Mutations in an antibody Fv designed against an Asgard group C2H2-type domain-containing protein

Target, a C2H2-type domain-containing protein from the Asgard group (possibly one domain of it): MSLDEIPNQITVSLGRRGFDPIHPKQCSKCGNPNQSRLKLLEKIEQDKVIHEKGEKSTIDYKIQCLNCQNIFYIRLQHLIHYQEDEEKRVTTKVNILDVNKNDLGWLGNY

Starting Fv, with heavy (H:) and light (L:) chains each numbered sequentially: VH: EVKLEESGGGLVQPGGSMKLSCAASGFTFSKYNMDWVRQSPEKGLEWVAEILNKKKNYAIHYAESVKGRFTVSRDDSKSSVYLQMNSLRAEDTGIYYCSGRSYDYWGQGTLVTVSA VL: QVVLTQSPGIMSASPGEKVTITCSASSSEPFMYWFQQKPGTSPKLWIYSESNLSSGVPARFRGSGSGTSYSLTISRMEAEDAATYYCQQIGEDTQTFGGGTKLEIK

Backbone model:
Amino acid sequence: MSLDEIPNQITVSLGRRGFDPIHPKQCSKCGNPNQSRLKLLEKIEQDKVIHEKGEKSTIDYKIQCLNCQNIFYIRLQHLIHYQEDEEKRVTTKVNILDVNKNDLGWLGNY
Amino acid sequence: EVKLEESGGGLVQPGGSMKLSCAASGFTFSKYNMDWVRQSPEKGLEWVAEILNKKKNYAIHYAESVKGRFTVSRDDSKSSVYLQMNSLRAEDTGIYYCSGRSYDYWGQGTLVTVSA
Amino acid sequence: QVVLTQSPGIMSASPGEKVTITCSASSSEPFMYWFQQKPGTSPKLWIYSESNLSSGVPARFRGSGSGTSYSLTISRMEAEDAATYYCQQIGEDTQTFGGGTKLEIK
Repeated sequence: MSLDEIPNQITVSLGRRGFDPIHPKQCSKCGNPNQSRLKLLEKIEQDKVIHEKGEKSTIDYKIQCLNCQNIFYIRLQHLIHYQEDEEKRVTTKVNILDVNKNDLGWLGNY
Repeated sequence: EVKLEESGGGLVQPGGSMKLSCAASGFTFSKYNMDWVRQSPEKGLEWVAEILNKKKNYAIHYAESVKGRFTVSRDDSKSSVYLQMNSLRAEDTGIYYCSGRSYDYWGQGTLVTVSA
Repeated sequence: QVVLTQSPGIMSASPGEKVTITCSASSSEPFMYWFQQKPGTSPKLWIYSESNLSSGVPARFRGSGSGTSYSLTISRMEAEDAATYYCQQIGEDTQTFGGGTKLEIK
């Protein structure tokens, strides 16, 4: 089990700043970006939320930073918005969570 | 131009009945699911009911607060959705909106007042 | 049924201030939408799929959150942003709105 399912970078709109890459594989506490020092502890998949207007699925990657011993989560959520006969909109939302799964912030969509 | 227009609201006594209509134009009505949403000063926005399109067998869902008292229906040949409200209570007072295409389209609302 | 609790109920902000409106869910992972409503008008779908702005919504708006805690943020308040904002979750059988947050301009 590896961190390869999490993209190395995400290009997102930051409003007036345009599109800047965000690098989600970093320690939430010390900022360590070295993936060899980020240990995947667990991959947690939740049941889908399903409705005629949309679907949402959630995957949490529990990670330990080997530099500062911080434990945090990177959350990937796949969201689908339906408008009957229109093309569906699919978005992957990326959030970072602390060890207690409190949201530390939205990192971007892809 | 997309347009949804609700009608049929007014004053009614508790225990009474009322039927709301929503007429649609400017889009292919039969392709879209429709919702009824109501609003009051006390409760704000409250979802009431949905009726899905023909492809989804016109499936219907209601808010718990209106089950057994309200009936939603649609007539695709008239591009219209309806809300039959029975056994009305004071807490049913509010502005009733119809909405379609996953909340992209809204009417202007029709006022329902349930008062002695 | 999922209960959505919005906070604050009413707030004021000066032009240029950052605004944050919160929506807490009674169960984890509701599928969250946001609506804007001005007096005398119908609600408008403002943010769909938790973080996506509807067409025509200014880039100063942002939807965020996960789990049970969600927020709508305005990076710099403008007079036209004064309105009531509702969060909404969709579920398998029912849909639930929050109680609303009235945002006023100082």

Every structure and every effect on binding described here was predicted by computation, and none was measured.

1. The first design combined H:R101->K in CDR-H3 with L:F31->L in CDR-L1. The arginine had packed against target Q83 and formed a salt bridge with E86, while the phenylalanine lay on G54, E55, K56 and L79 (residues without a chain prefix belong to the target). Predicted binding was stronger than for the starting Fv, and this design became the reference. H:K101 gave up E86 but hydrogen-bonded to Q83 through its backbone, L:L31 lost only L79, and H:K55 gained a salt bridge with D85. The new polar contacts may have outweighed the losses, although neither mutation could be credited alone.

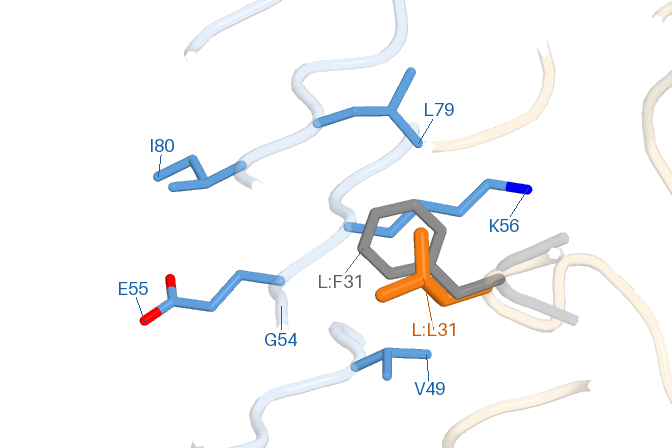
L:F31->L beside target G54, E55, K56 and L79, with the old side chain gray, the new one orange and target residues blue. The close-ups each come from a single predicted structure, whose polar contacts are dashed; the text goes by what most predictions agree on, which may be fewer bonds.

2. H:N53->D in CDR-H2 was paired with L:S49->L in CDR-L2. The asparagine had only grazed target E84, and the serine rested against L79. The pair was predicted to diminish binding greatly and was discarded. No reliable pose emerged, so any explanation was tentative: aspartate may have been repelled by the acidic E84–E87 stretch, or leucine may have been too bulky for the serine's place.

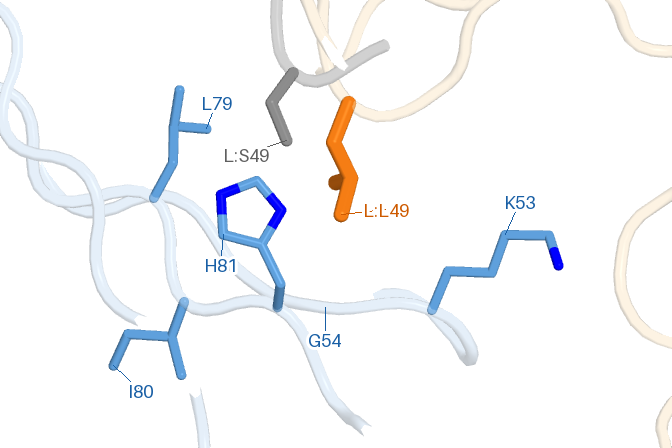
L:S49->L with target L79, I80 and H81.

3. This design reversed the earlier mutations, through H:K101->R and L:L31->F, and added L:E29->D in CDR-L1. The lysine had contacted target Q83 and the leucine G54 through K56; the glutamate formed salt bridges with K56 and R75 and a hydrogen bond with Q77. Predicted affinity decreased sharply, leaving the reference unchanged. The complex could not be modelled with confidence. The design amounted to the starting Fv with L:D29, suggesting that the shorter acid was poorly tolerated in that particular background.

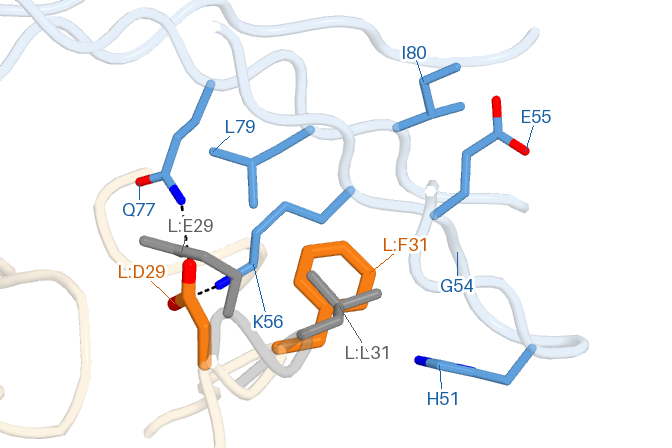
L:L31->F and L:E29->D near target G54, E55, K56 and Q77.

4. H:Y32->F and H:D35->I both altered CDR-H1, where the tyrosine had packed against target E84 and E86 and the aspartate formed a salt bridge with K53. The design was far inferior by the score and was dropped. H:F32 retained only E84, and H:I35 found no stable partner. H:L52 also lost E52 and H:K101 lost Q83, despite new light-chain packing on H51 and W106. Removing an acid from beside the charged tip of K53 was the likelier cause.

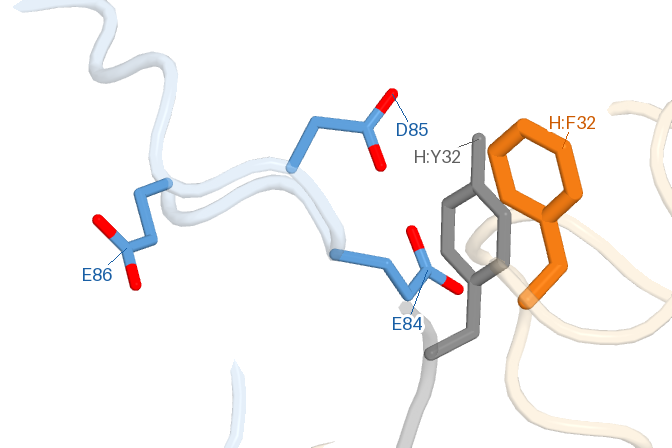
H:Y32->F with target E84, D85 and E86.

5. L:S49->R was combined with L:I90->L in CDR-L3, replacing the serine on target L79 and an isoleucine that packed against H51 and K53. Predicted binding was much weaker, and the reference stood. The Fv adopted a different pose, with L:R49 against V12 and hydrogen-bonded to the L107 backbone, and L:L90 against R16 and R17. The long, charged arginine, much the more drastic change, may not have fitted the original site.

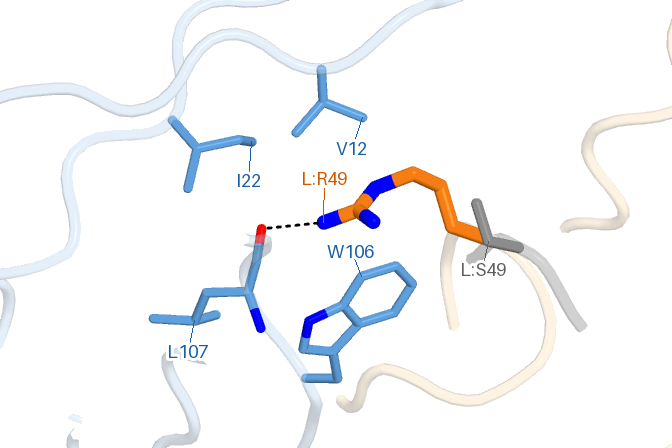
L:S49->R with target V12, I22, W106 and L107, the two binders superposed.

6. The mutations here were H:K55->H, L:S49->Q and L:I90->T. The CDR-H2 lysine had formed a salt bridge with target D85, the serine touched L79, and the isoleucine lay on H51 and K53. The design was predicted to bind far worse and was not kept. Its placement was too uncertain to assign contacts. Plausible costs included the positive charge lost near D85, crowding at L79 and reduced nonpolar packing at H51.

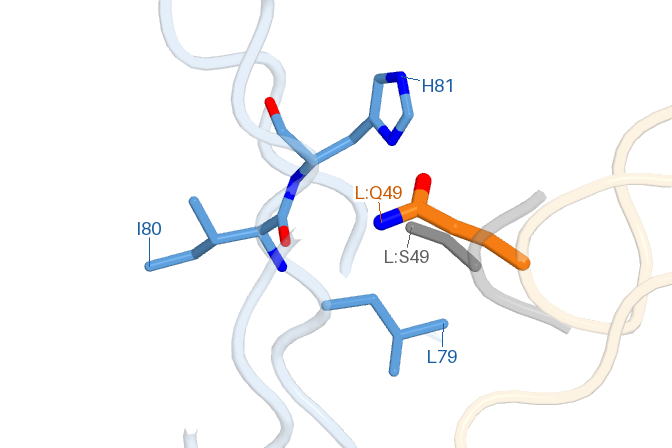
L:S49->Q beside target L79, I80 and H81.

7. L:S49->Q next appeared with its CDR-L2 neighbour L:E50->W. The serine and glutamate had both packed against target L79, and the glutamate also formed salt bridges with K56 and K93. Predicted affinity decreased steeply, so the reference was retained. No dependable pose was obtained. Tryptophan could not supply the charge that paired with those lysines, and enlarging adjacent side chains may have overfilled the site.

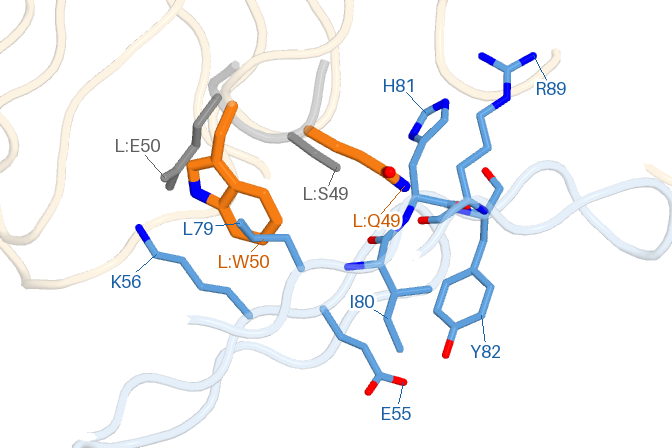
L:E50->W and L:S49->Q superposed on the reference complex, near target K56, L79 and H81.

8. H:Y32->V removed the ring that had packed against target E84 and E86, while L:I90->L reshaped the side chain on H51 and K53. The pair was predicted to boost binding and became the new reference. H:V32 only brushed E84, whereas L:L90 kept its predecessor's partners. H:K101 gained a salt bridge with E87 but lost its backbone hydrogen bond to Q83; the H:K55 bridge to D85 and the packing of L:E50 on L79 also disappeared. This exchange did not clearly explain the gain. It did suggest that the tyrosine was dispensable, and that H:D35->I and L:S49->R had been the main liabilities in designs 4 and 5.

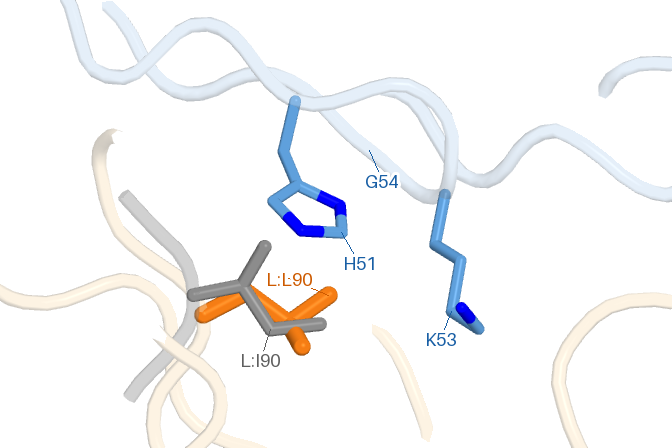
L:I90->L with target H51, K53 and G54.

9. H:N53->Y was joined by H:S102->R in CDR-H3. In the reference, the asparagine hydrogen-bonded to target D85, and the serine packed against K53 while hydrogen-bonding to the Y82 backbone. Predicted binding was far weaker, and neither mutation was carried forward. The model gave no trustworthy pose. Both substitutions put large side chains in place of short hydrogen-bonding ones, and arginine may also have been repelled by K53.

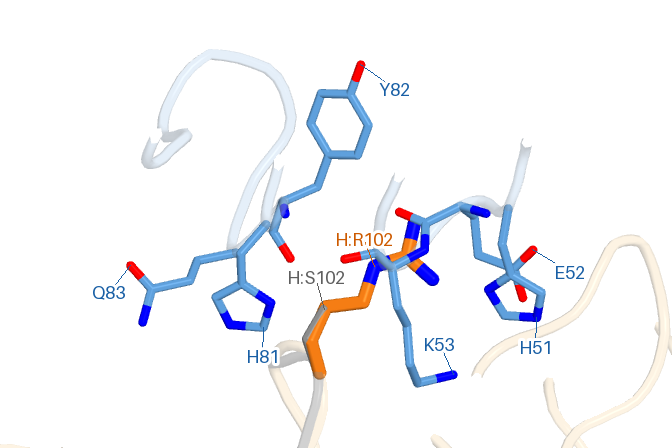
H:S102->R superposed on the reference complex, near target K53, H81, Y82 and Q83.

10. H:L52->R changed the CDR-H2 leucine lying against target E52, and L:P30->I changed the CDR-L1 proline whose backbone hydrogen-bonded to K56. The result was markedly inferior by the score and was set aside. Without a credible pose, the cause remained open. Losing proline may have loosened the loop facing K56, or arginine may have disturbed the nearby acids that held K53.

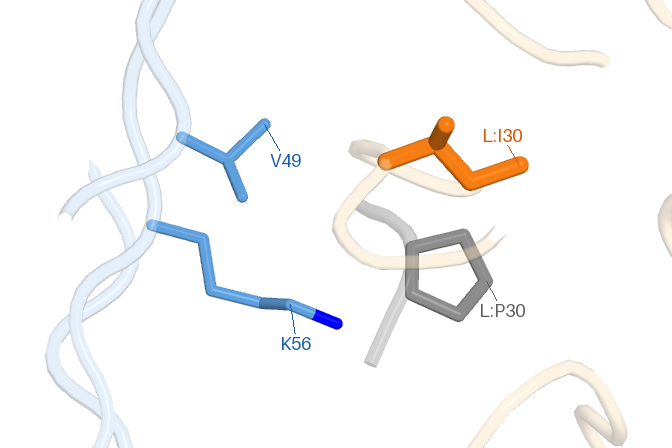
L:P30->I with target V49 and K56.

11. H:L52->R was tried again, with H:N33->S in CDR-H1 and L:G91->L in CDR-L3. The leucine had packed against target E52, which the asparagine scarcely reached, and the glycine lightly touched V49 and H51. The combination was predicted to diminish binding substantially, and the reference remained. Yet each new residue made contacts: H:R52 a salt bridge with E52, H:S33 hydrogen bonds with E84, and L:L91 packing on H51 and G54. H:D104 also gained a salt bridge with R89. However, H:D35 lost K53 and H:N53 lost D85. As in design 4, the link between H:D35 and K53 may have mattered more than the contacts gained.

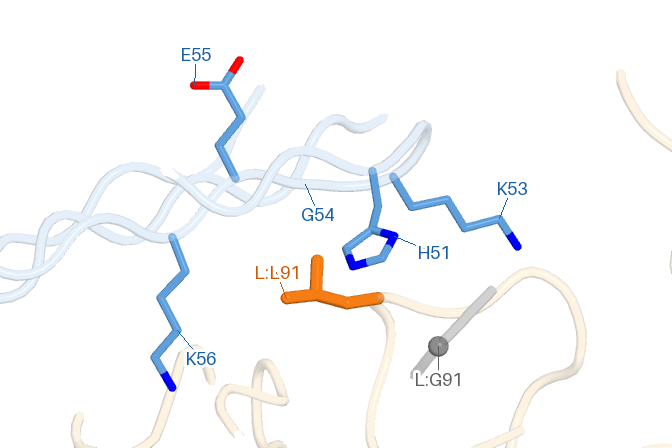
L:G91->L with target H51, K53 and G54, the two binders superposed.

12. H:N53->S shortened the residue hydrogen-bonded to target D85, and L:Q95->R replaced a CDR-L3 glutamine that packed against H51 and hydrogen-bonded to K53. The design was predicted to bind much worse and was rejected. Its pose was unresolved. Arginine would have brought positive charge beside K53, and serine may have been too short to reach D85.

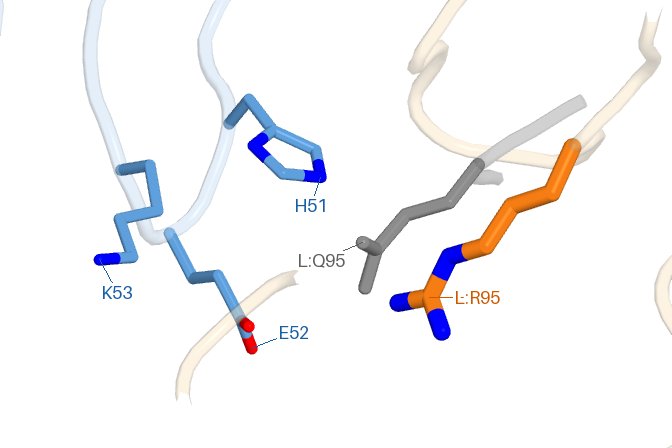
L:Q95->R beside target H51, E52 and K53.

13. This design comprised H:N33->T, L:E29->D and L:Q95->E. The asparagine had been in marginal contact with target E52, the glutamate engaged K56, R75 and Q77, and the glutamine contacted H51 and K53. Predicted affinity increased, and the design became the reference. L:E95 kept the glutamine's packing and formed a salt bridge with K53, despite lying near the like-charged E52. L:D29 lost R75 but retained K56 and Q77 and added a hydrogen bond to T58, while H:T33 merely grazed K53. The additional acid at K53 was a plausible, though not isolated, source of the gain. Compared with design 3, the effect of L:D29 appeared to depend on its background.

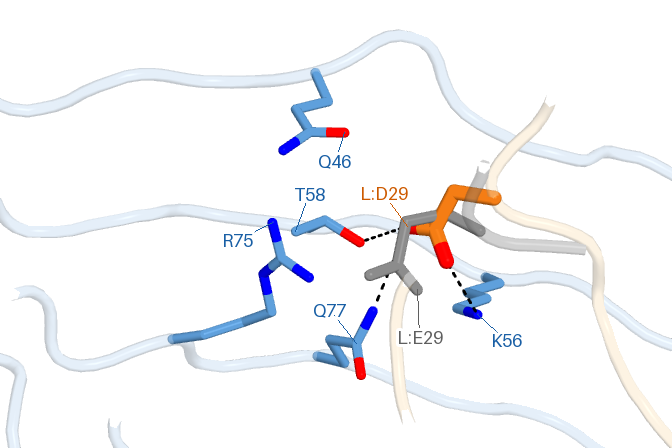
L:E29->D with target K56, T58, R75 and Q77.

14. L:G91->L and L:E95->R both lay in CDR-L3. The glycine had made slight contact with target I50 and H51, and the glutamate formed a salt bridge with K53. The pair was far inferior by the score, so the reference was kept. No convincing pose was found. Charge reversal beside K53 was a likely cause, consistent with design 12, although leucine may also have strained a loop that relied on glycine.

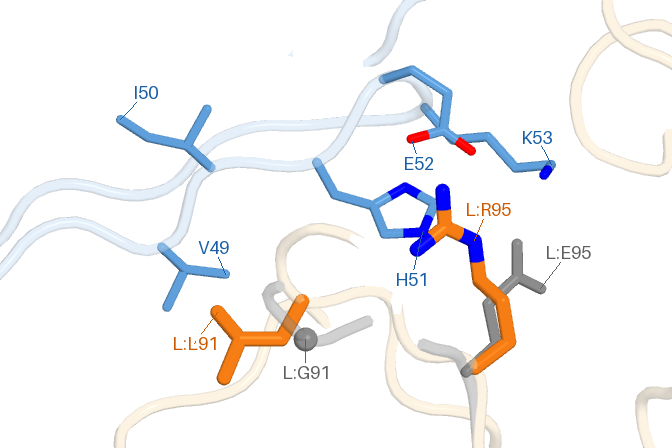
L:E95->R and L:G91->L superposed on the reference complex, near target I50, H51, E52 and K53.

15. L:L31->V shortened the side chain covering target G54, E55 and K56, and L:Y48->F removed the hydroxyl from a framework tyrosine packed against H81 and R89. Predicted binding was weaker, and the mutations were not adopted. L:F48 kept its partners, while L:V31 held K56 and touched V49 but left G54 and E55. L:S49 and L:E50 regained packing on L79. Poorer coverage of the G54–K56 strand may have been responsible, though the hydroxyl's contribution was not tested separately.

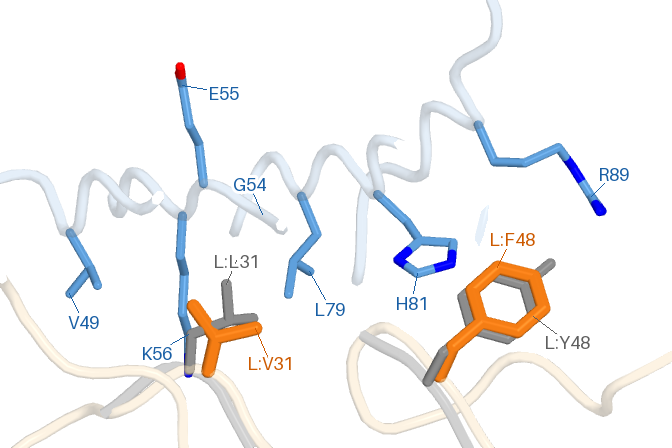
L:L31->V and L:Y48->F with target V49, G54, E55, K56, H81 and R89.

Design 13 was the best overall, with a confidently modelled interface and far stronger predicted binding than the starting Fv. It carried H:Y32->V, H:N33->T, H:R101->K, L:E29->D, L:F31->L, L:I90->L and L:Q95->E.

Final Fv: VH: EVKLEESGGGLVQPGGSMKLSCAASGFTFSKVTMDWVRQSPEKGLEWVAEILNKKKNYAIHYAESVKGRFTVSRDDSKSSVYLQMNSLRAEDTGIYYCSGKSYDYWGQGTLVTVSA VL: QVVLTQSPGIMSASPGEKVTITCSASSSDPLMYWFQQKPGTSPKLWIYSESNLSSGVPARFRGSGSGTSYSLTISRMEAEDAATYYCQQLGEDTETFGGGTKLEIK

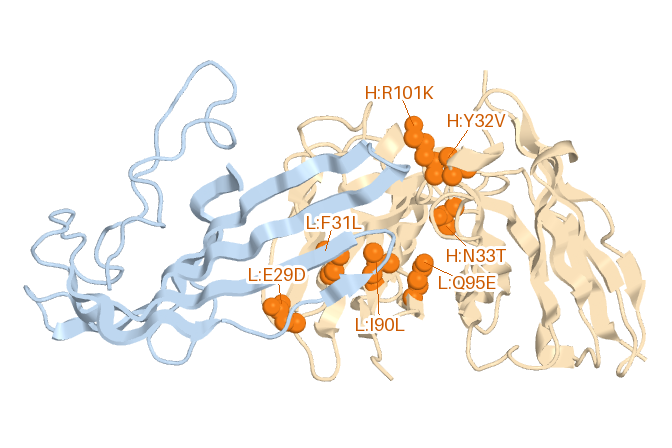
The whole final complex, with the target pale blue, the binder pale orange and side chains that differ from the start as orange spheres.

The predictions favored acids around the target's lysines: H:D35, H:E50 and L:E95 at K53, L:D29 and L:E50 at K56, and L:E50 again at K93. The target's acidic E84–E87 stretch was matched by the lysines H:K55 and H:K101 and by a hydrogen bond from H:N53. Leucine suited the packing positions, with L:L31 on G54–K56, L:L90 on H51 and K53, and H:L52 on E52. The aromatic L:Y33 and L:Y48 met H81, and H:Y103 lay against K53, although only L:Y48 among these was varied.

The predictions also favored keeping L:S49, L:G91 and H:S102 small and retaining L:P30. They disfavored removing acids or adding arginine near K53, replacing L:E50 with a bulky neutral residue, and shortening L:L31 to valine. Because every design combined mutations, these preferences remained inferences, best supported where they recurred, as with the charge around K53 and the small side chain at L:S49.